# Reading a minibinder interface on a Thiofilum Mth938-like protein

Target, an Mth938-like domain-containing protein from Thiofilum: MKFSEALLDSTYRITGYDAQTLKVNGQVFEQSILLTAQSLEQPWSTKTFRDWGVSDITPLLQLKVEILLIGSGYRYQPLAPELYQLLVEHKQGFEVMDTAAACRTFNLLLMEARSVAAALFIN

Starting minibinder, 90 residues: MTKEELRRLFLAPVGPNEMSDEALLLVLALRFKMLAVAAESLETGSPDAARRYKAELGKVETDDPAAKAAIAQLRDQLQALIDYIEEQNQ

Computed backbone of the complex, before any changes:
Amino acid sequence: MKFSEALLDSTYRITGYDAQTLKVNGQVFEQSILLTAQSLEQPWSTKTFRDWGVSDITPLLQLKVEILLIGSGYRYQPLAPELYQLLVEHKQGFEVMDTAAACRTFNLLLMEARSVAAALFIN
Amino acid sequence: MTKEELRRLFLAPVGPNEMSDEALLLVLALRFKMLAVAAESLETGSPDAARRYKAELGKVETDDPAAKAAIAQLRDQLQALIDYIEEQNQ
């Protein structure tokens, strides 16, 4: 999988992904990340995608991004129904996809100057 | 709304890895609008926005086979939403 490389840019870009690692601006991560154009955090380093709950996703609504991308790991996994309900009730634009697709989509949306956050699980 | 109905309305079954960049951006834009239309329709109890959007989707042109499949699925989901709302209004 090929992504645009971010050179001399103050903006975070995803530069690589395989089922074991994620690269952001060339830096390698082996655990889940929360990423925007200007921030990178690892608030779920001890959780799997299946263990994600309301308390984990509620703070993301405070980011006030137009689009929340959720990368479920190497393979697509659906978001738990209660989390779907939470996002819908708060009118949050979101999409759930496998992480390779989420990485590609994050970079594309940033190129389109869209307000986006990506919660990315690696495996 | 039941958990199963919610999953049916908002799950994205066609993988974006099969699409060109242009097709993926198109499909995502259509899905984001579909989410907004569905939320409005459920809140208002009216199928009118969903009917209009389903008709608009019928006019979208793309050469990408995966995007065509995704659009057909969105139209089916909008019809399911319309049917649900009409049953609630009886």
């Amino acid at each position: 999988m090929k992504f645009s490389e971010a050179l001399l840019d103050s903006t975070y870009r995803i530069t690589g992904y395989d089922a074991q690692t994620l690269k952001v601006n060339g830096q390698v991560f082996e655990q889940s990340i929360l990423l925007t154009a200007q921030s990178l955090e690892q608030p779920w380093s001890t959780k799997t995608f299946r263990d994600w709950g309301v308390s984990d996703i509620t703070p993301l609504l405070q980011l006030k991004v137009e689009i929340l991308l959720i990368g479920s790991g190497y393979r697509y996994q659906p978001l738990a129904p209660e989390l779907y309900q939470l996002l819908v009730e708060h009118k949050q634009g979101f999409e759930v996809m496998d992480t390779a697709a989420a990485c590609r989509t994050f970079n594309l949306l940033l190129m389109e100057a869209r307000s986006v956050a990506a919660a990315l699980f690696i495996n | 709304m039941t958990k199963e109905e919610l999953r049916r309305l908002f799950l994205a079954p066609v993988g974006p890895n099969e699409m060109s960049d242009e097709a993926l951006l198109l499909v995502l834009a259509l899905r984001f609008k579909m989410l907004a239309v569905a939320a409005e329709s459920l809140e208002t109890g009216s199928p009118d926005a969903a009917r209009r959007y389903k008709a608009e989707l019928g006019k979208v042109e793309t050469d990408d086979p995966a995007a065509k499949a995704a659009i057909a699925q969105l139209r089916d989901q909008l019809q399911a939403l319309i049917d649900y709302i009409e049953e609630q209004n009886q």

The binder's first helix lies against target Pro78, Pro81, Tyr84, Gln85 and Val88, and the loop after it reaches target Ala101 and Arg104. Its second helix crosses target strand residues Ile67, Phe94 and Glu95 and meets a target helix at Leu108 and Glu112. Salt bridges join binder Asp21, Arg31 and Glu43 to target Arg104, Glu95 and Lys91, respectively.

All structures and binding changes here come from a computational model's assessment of each variant's interface, and none is measured. Each round makes its substitutions in the running best, initially the starting binder.

## Round 1: What does Lys3Tyr do?

Prediction: Modelled affinity falls, and the starting design stays the running best.

Binder Lys3, early in the first helix, rests against target Pro81. Tyrosine replaces a flexible, charged chain with a broad ring, but the variant cannot be placed reliably, so its contacts offer no explanation.

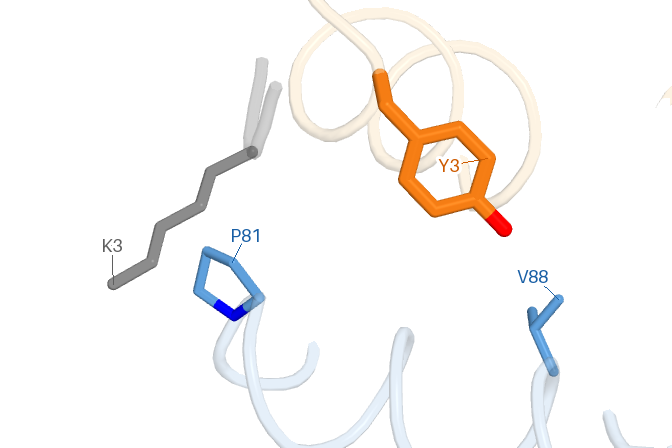
Lys3Tyr laid onto the earlier pose, with the old side chain gray, the new one orange, and target Pro81 and Val88 blue. In every panel, a dashed line is a polar contact in that particular model; only those that persist from model to model count as bonds in the text.

## Round 2: How does Leu11Phe + Ser20Tyr fare?

Prediction: The pair lowers predicted affinity and is dropped.

In the first helix, binder Leu11 sits against target Pro78 and Tyr84, while Ser20 in the binder loop only grazes target Arg104. Both substitutions add aromatic bulk. Crowding is possible, but no dependable pose emerges, and neither change can be singled out.

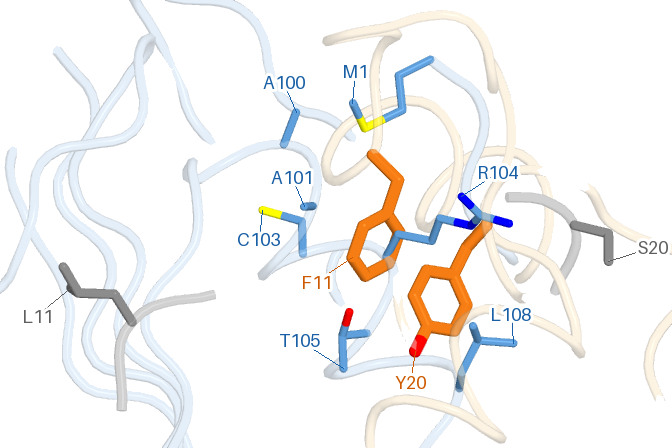
Leu11Phe + Ser20Tyr overlaid on the earlier pose, with target residues including Ala101, Arg104, Thr105 and Leu108.

## Round 3: What follows from Leu28His?

Prediction: Computed affinity falls sharply, so leucine stays.

Binder Leu28, in the second helix, leans on target Glu95. The histidine variant has no trustworthy bound structure. A polar ring may be costly to bury where leucine's hydrocarbon covers the target strand.

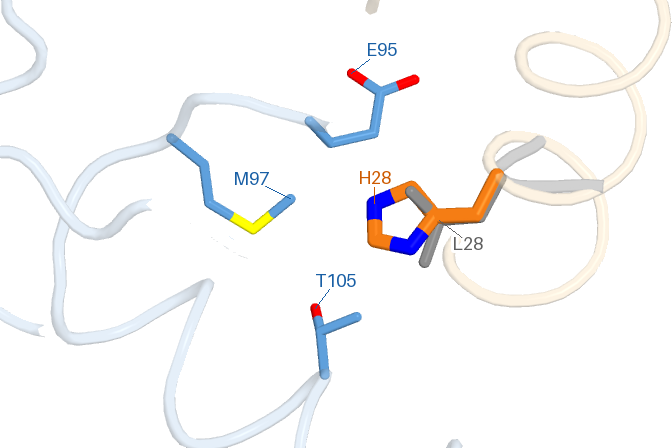
Leu28His laid onto the earlier pose, beside target Glu95, Met97 and Thr105.

## Round 4: What happens with Arg7Tyr?

Prediction: Modelled affinity rises sharply, making this the running best.

Arg7 in the binder's first helix touches target Pro81, whereas tyrosine lies against target Gln85 and Val88. Its ring plausibly covers this partly nonpolar helix face better than a charged chain can.

Elsewhere, binder Arg8, Leu11 and Leu28 gain contact with target Pro81, Leu79 and Met97, respectively. Binder Leu24 eases away from target Arg104, and binder Phe32 from target Glu95.

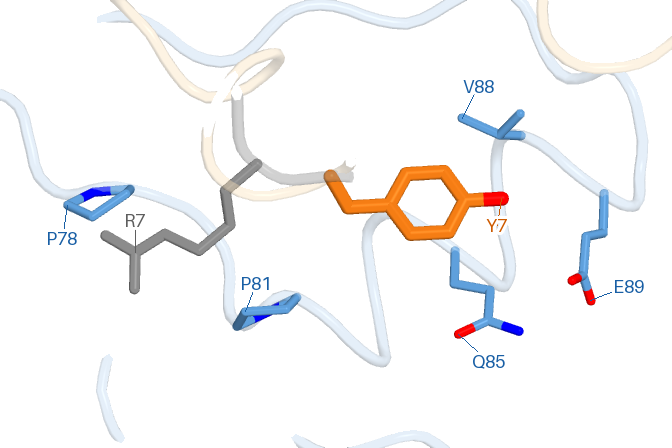
Arg7Tyr with target Pro78, Pro81, Gln85, Val88 and Glu89.

## Round 5: Where does Tyr7Thr + Leu24Asp lead?

Prediction: There is a large fall in expected affinity, and neither substitution is kept.

Threonine removes the ring that covers target Gln85 and Val88. Aspartate puts a charge in the second helix, where binder Leu24 lightly brushes target Met97, Arg104, Thr105 and Leu108. Either could be costly, and the variant's pose is too uncertain to separate them.

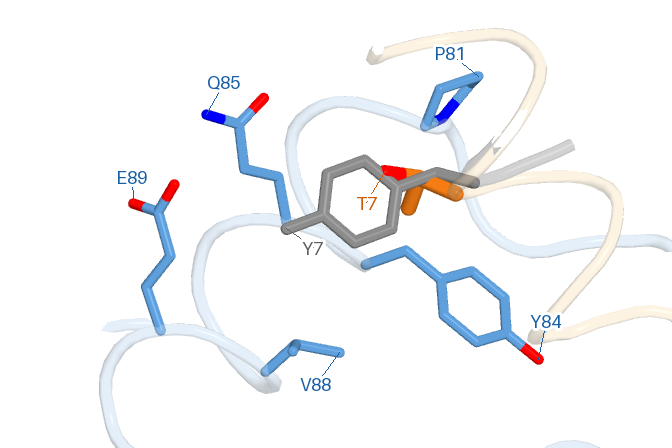
Tyr7Thr overlaid on the earlier pose, near target Tyr84, Gln85 and Val88.

## Round 6: What is the effect of Leu25Ile + Leu35Glu?

Prediction: Computed affinity falls, leaving the running best unchanged.

Both positions are in the binder's second helix. Ile25 keeps leucine's contact with target Glu112. Binder Glu35 still touches target Phe94 and adds a hydrogen bond to its backbone, but brings negative charge close to target Glu95. Binder Leu11, Leu28 and Ala39 also lose contact with target Pro78, Met97 and Val88, respectively. Repulsion may outweigh the new bond, though neither substitution is tested alone.

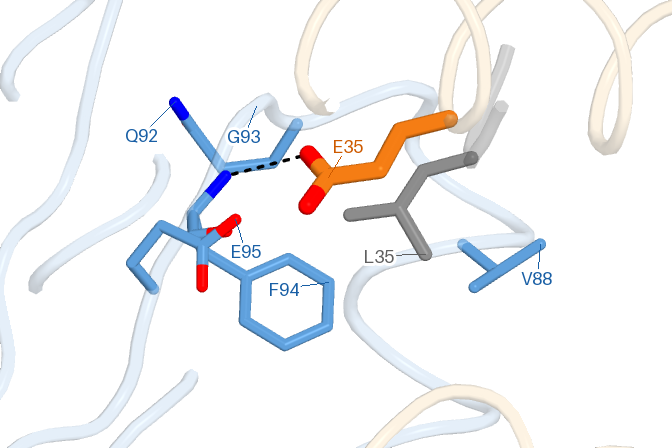
Leu35Glu with target Val88, Gly93, Phe94 and Glu95.

## Round 7: How does Lys3Arg + Leu24Phe + Glu43Arg compare?

Prediction: Modelled affinity falls steeply, and the set is discarded.

Binder Lys3 skims target Gln85 and Glu89, while Arg3 finds no lasting partner. Binder Phe24 presses more closely than leucine on target Thr105 and Leu108. In the second helix, Glu43Arg turns a salt bridge with target Lys91 into a meeting of positive charges. Binder Leu11 also leaves target Pro78 and Leu79, and binder Pro16 leaves target Met97. The charge reversal looks unfavorable, but its share of the loss is unknown.

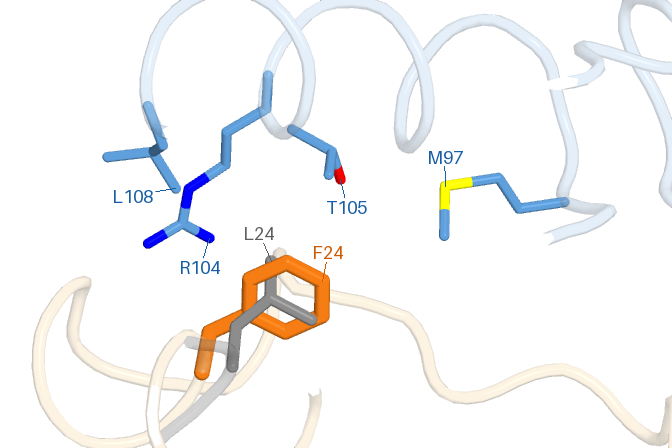
Leu24Phe with target Met97, Arg104, Thr105 and Leu108.

## Round 8: What does Leu25Phe do?

Prediction: Expected affinity takes a large fall, so Leu25 remains.

Binder Leu25 lies against target Glu112. A rigid ring may fit poorly beside this target helix, although without a reliable pose that remains a guess.

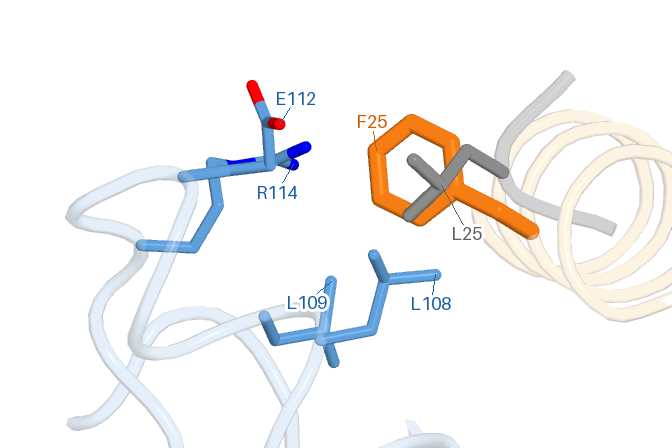
Leu25Phe laid onto the earlier pose, with target Leu108, Leu109, Glu112 and Arg114.

## Round 9: How does Leu24Phe fare alone?

Prediction: Computed affinity falls sharply, and leucine is retained.

Phenylalanine again turns a light touch into closer packing with target Thr105 and Leu108. Binder Leu11 trades target Pro78 and Leu79 for Phe94, binder Arg8 loses target Pro81, and binder Phe32 regains target Glu95. The extra bulk seems to shift the first helix, so a snugger local fit can cost contacts elsewhere. This substitution alone could account for the large fall in round 7.

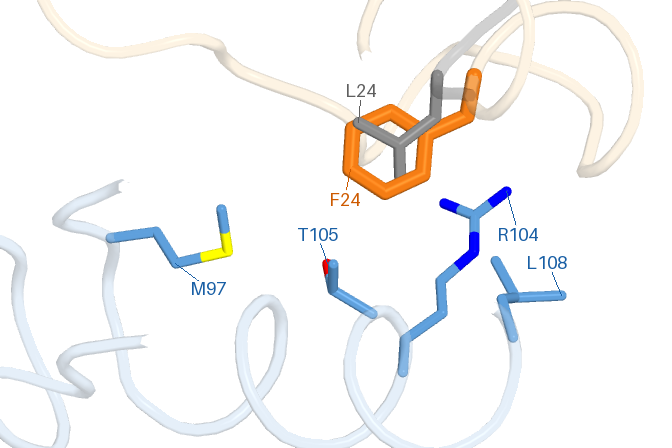
Leu24Phe beside target Met97, Arg104, Thr105 and Leu108.

## Round 10: What follows from Ala39Ile?

Prediction: A steep fall in modelled affinity leaves alanine in place.

Ala39, in the binder's second helix, fits against target Val88 and Lys91. Isoleucine keeps only Lys91. Binder Arg8 also loses target Pro81, and binder Pro16 and Leu28 lose target Met97. The branched side chain probably holds apart surfaces that a methyl group lets meet.

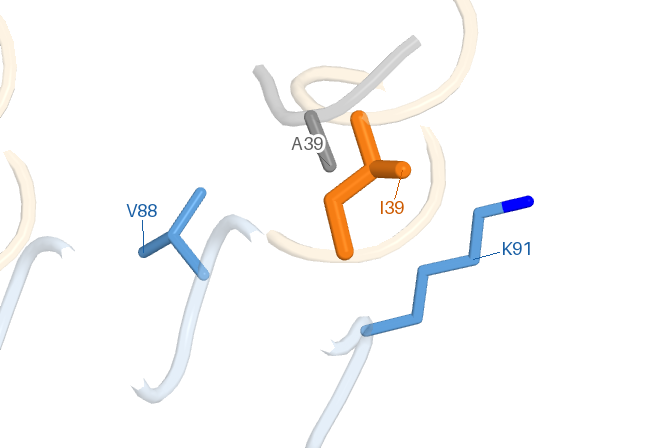
Ala39Ile with target Val88 and Lys91.

## Round 11: What happens with Leu35Phe?

Prediction: Expected affinity falls, and the substitution is dropped.

Binder Leu35 contacts target Phe94. Phenylalanine preserves that contact and also reaches target Val88, so the contacts do not explain the loss. Leucine's smaller shape may simply fit better.

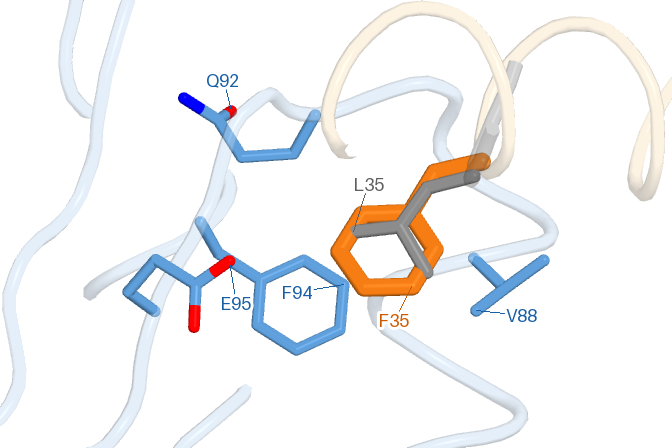
Leu35Phe with target Val88, Gln92, Phe94 and Glu95.

## Round 12: Where does Lys3Arg + Arg31Lys lead?

Prediction: Computed affinity rises, and both substitutions enter the running best.

Binder Arg3 only brushes target Glu89, where lysine skims both Gln85 and Glu89. In the second helix, binder Lys31 keeps arginine's packing and salt bridge with target Glu95, which also gains a backbone hydrogen bond from binder Val14. The slimmer lysine may give the loop room to approach, but this pair cannot show which substitution matters.

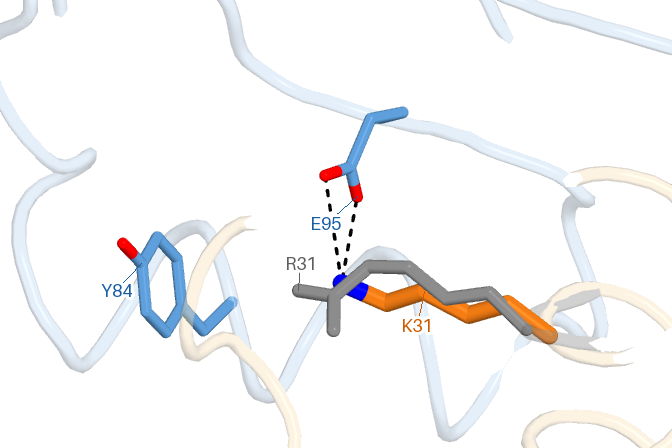
Arg31Lys with target Tyr84 and Glu95.

## Round 13: What is the effect of Lys31Arg?

Prediction: Modelled affinity falls, so the running best keeps Lys31.

Either side chain lies against target Glu95 and pairs with its charge, but with arginine, binder Leu28 loses target Met97. Because binder Arg3 is unchanged, this reversal isolates a preference for lysine in this sequence.

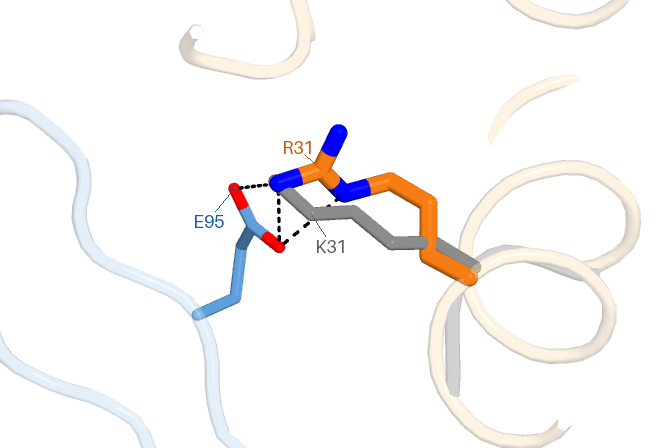
Lys31Arg beside target Glu95.

## Round 14: How does Leu11Gln compare?

Prediction: Expected affinity rises, and Gln11 is carried forward.

At this stage, binder Leu11 rests against target Tyr84. Glutamine keeps that contact, reaches target Pro78 and Leu79, and makes backbone-mediated hydrogen bonds with target Tyr76 and Leu79. The bond from binder Val14 to target Glu95 is lost. Glutamine's amide can bond to the backbone of this target loop, as no leucine or phenylalanine side chain can, which likely explains the gain.

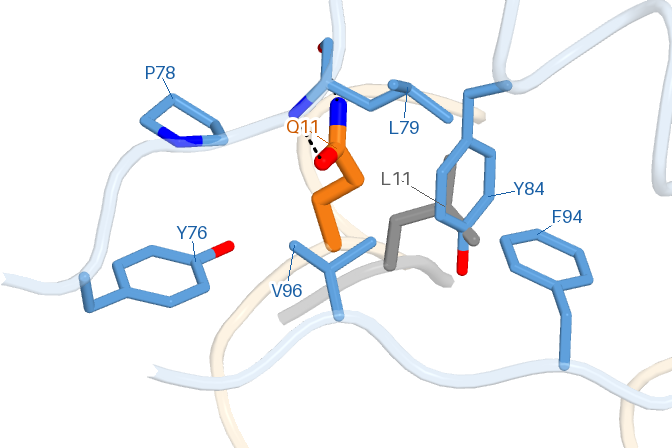
Leu11Gln with target Tyr76, Pro78, Leu79 and Tyr84.

## Round 15: What does Leu35Trp do?

Prediction: Computed affinity falls a long way, and leucine stays.

Where binder Leu35 meets target Phe94, tryptophan spreads across target Tyr84, Val88 and Phe94 and hydrogen-bonds to the Phe94 backbone. Binder Gln11 adds a backbone hydrogen bond with target Tyr84. These gains do not explain the result. Together with round 11, it suggests a size limit, since the larger ring brings the larger loss.

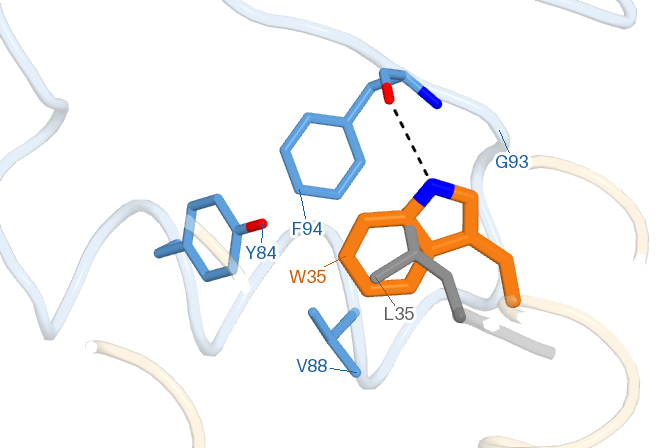
Leu35Trp with target Tyr84, Val88, Gly93 and Phe94.

## Round 16: What follows from Glu4Asn?

Prediction: Modelled affinity is about level, and Glu4 is retained.

Both side chains touch target Pro81 from the binder's first helix. That contact apparently needs neither glutamate's charge nor its extra length.

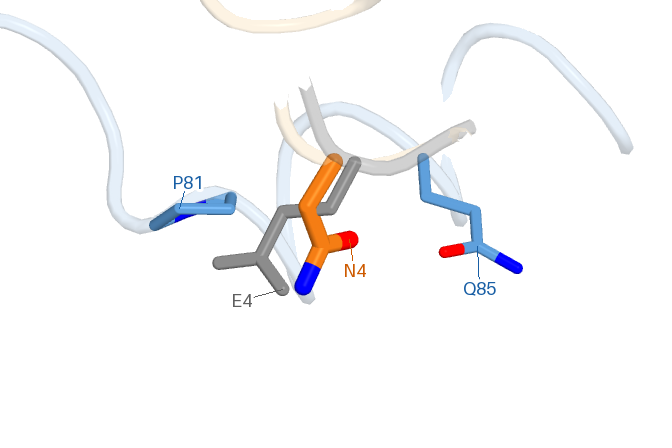
Glu4Asn with target Pro81 and Gln85.

## Round 17: How does Pro16Trp + Lys31Arg + Phe32Leu fare?

Prediction: A rise in computed affinity makes this the running best.

In the binder loop, Trp16 keeps proline's contacts with target Met97 and Ala101 and its backbone hydrogen bond to Arg104, while extending to Glu95. Binder Arg31 holds the salt bridge to target Glu95 without lysine's packing. Leu32, in the binder's second helix, covers target Ile67, Gly93 and Phe94 as phenylalanine does.

Binder Leu24 settles against target Arg104 and Thr105, and binder Leu28 exchanges target Met97 for Leu109. Binder Leu25 loosens from target Glu112, and binder Phe10 loses a backbone hydrogen bond with target Tyr84.

The broad indole or the smaller leucine may improve the fit, given that Lys31Arg alone is unfavorable in round 13, but neither is isolated.

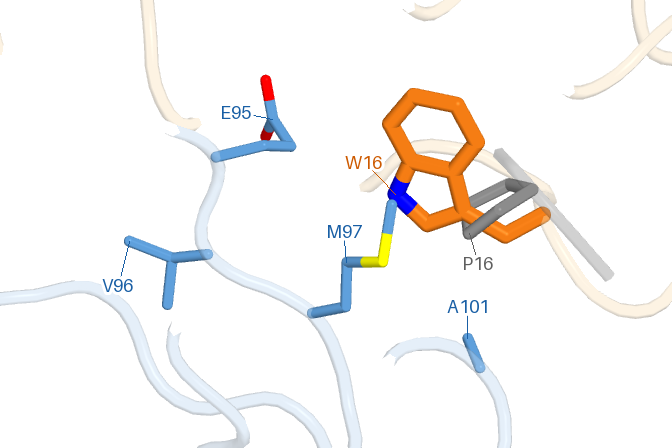
Pro16Trp with target Glu95, Val96, Met97 and Ala101.

## Round 18: What happens with Phe10Val?

Prediction: Expected affinity hardly moves, so Phe10 stays.

Valine preserves this first-helix position's contact with target Tyr84, suggesting that a ring is unnecessary. Binder Leu35 gains target Gly93, while binder Tyr7 loses target Val88 and binder Arg3 loses a salt bridge it now has with target Glu89.

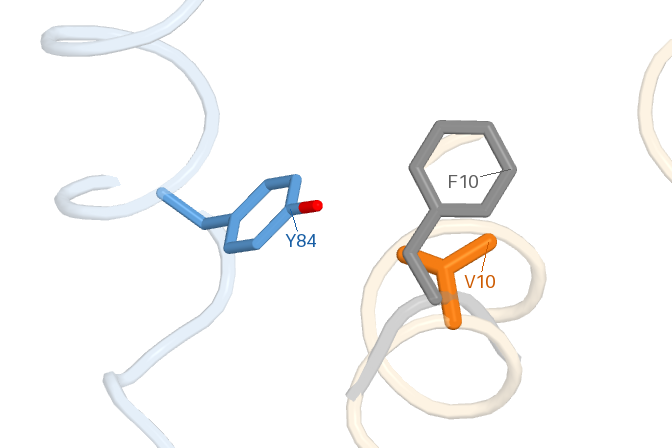
Phe10Val beside target Tyr84.

## Round 19: What is the effect of Leu25Lys?

Prediction: Modelled affinity holds roughly steady, and Leu25 is kept.

Binder Leu25 now only grazes target Leu108, Leu109 and Glu112. Lysine lies along Glu112 and forms a salt bridge with it, while the bridge from binder Arg3 to target Glu89 disappears. These changes may cancel, or both bridges may contribute little.

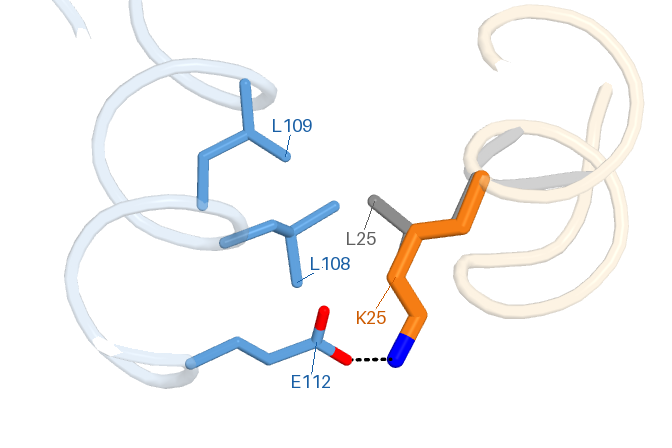
Leu25Lys with target Leu108, Leu109 and Glu112.

## The overall best design

The best sequence comes from round 17: MTREELYRLFQAPVGWNEMSDEALLLVLALRLKMLAVAAESLETGSPDAARRYKAELGKVETDDPAAKAAIAQLRDQLQALIDYIEEQNQ

It differs from the start by Lys3Arg + Arg7Tyr + Leu11Gln + Pro16Trp + Phe32Leu. Its predicted affinity is far higher, and its interface is modelled with confidence.

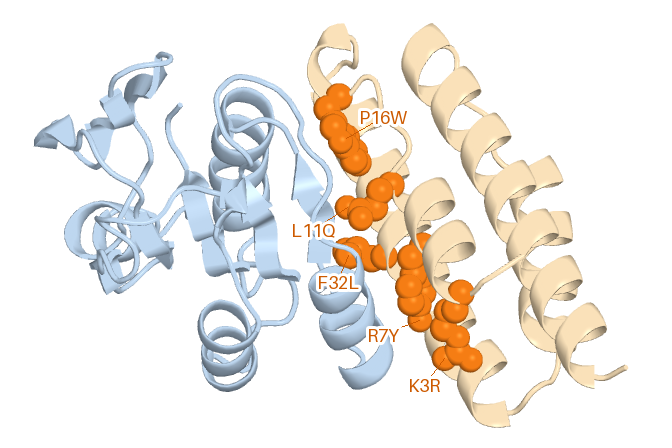
The whole final complex, with the target pale blue, the binder pale orange and side chains that differ from the start as orange spheres.

## What this target wants from a binder

On the binder's first helix, the predictions favor tyrosine at position 7, against target Tyr84, Gln85 and Val88, and glutamine at 11, bonding to the target loop around Leu79. Each is supported by a single substitution. Position 4 tolerates asparagine, and position 10 valine.

The best design's loop lays Trp16 across target Glu95, Met97 and Ala101, though this residue, like binder Leu32, is tested only in combination. The loop's backbone and binder Asp21 hold target Arg104. A positive residue at binder position 31 pairs with target Glu95, with lysine preferred in the direct comparison, and binder Glu43 pairs with target Lys91.

Along the second helix, the predictions favor modest nonpolar side chains: leucine at 24, 28 and 35, and alanine at 39. Position 25 accepts leucine or lysine. They disfavor aromatic rings at 24, 25 and 35, histidine at 28 and isoleucine at 39. Like charges beside target Glu95 or Lys91 also look worth avoiding, although that evidence comes from combined substitutions. Added contacts alone do not ensure higher predicted affinity, so weigh each side chain by how the whole interface sits around it.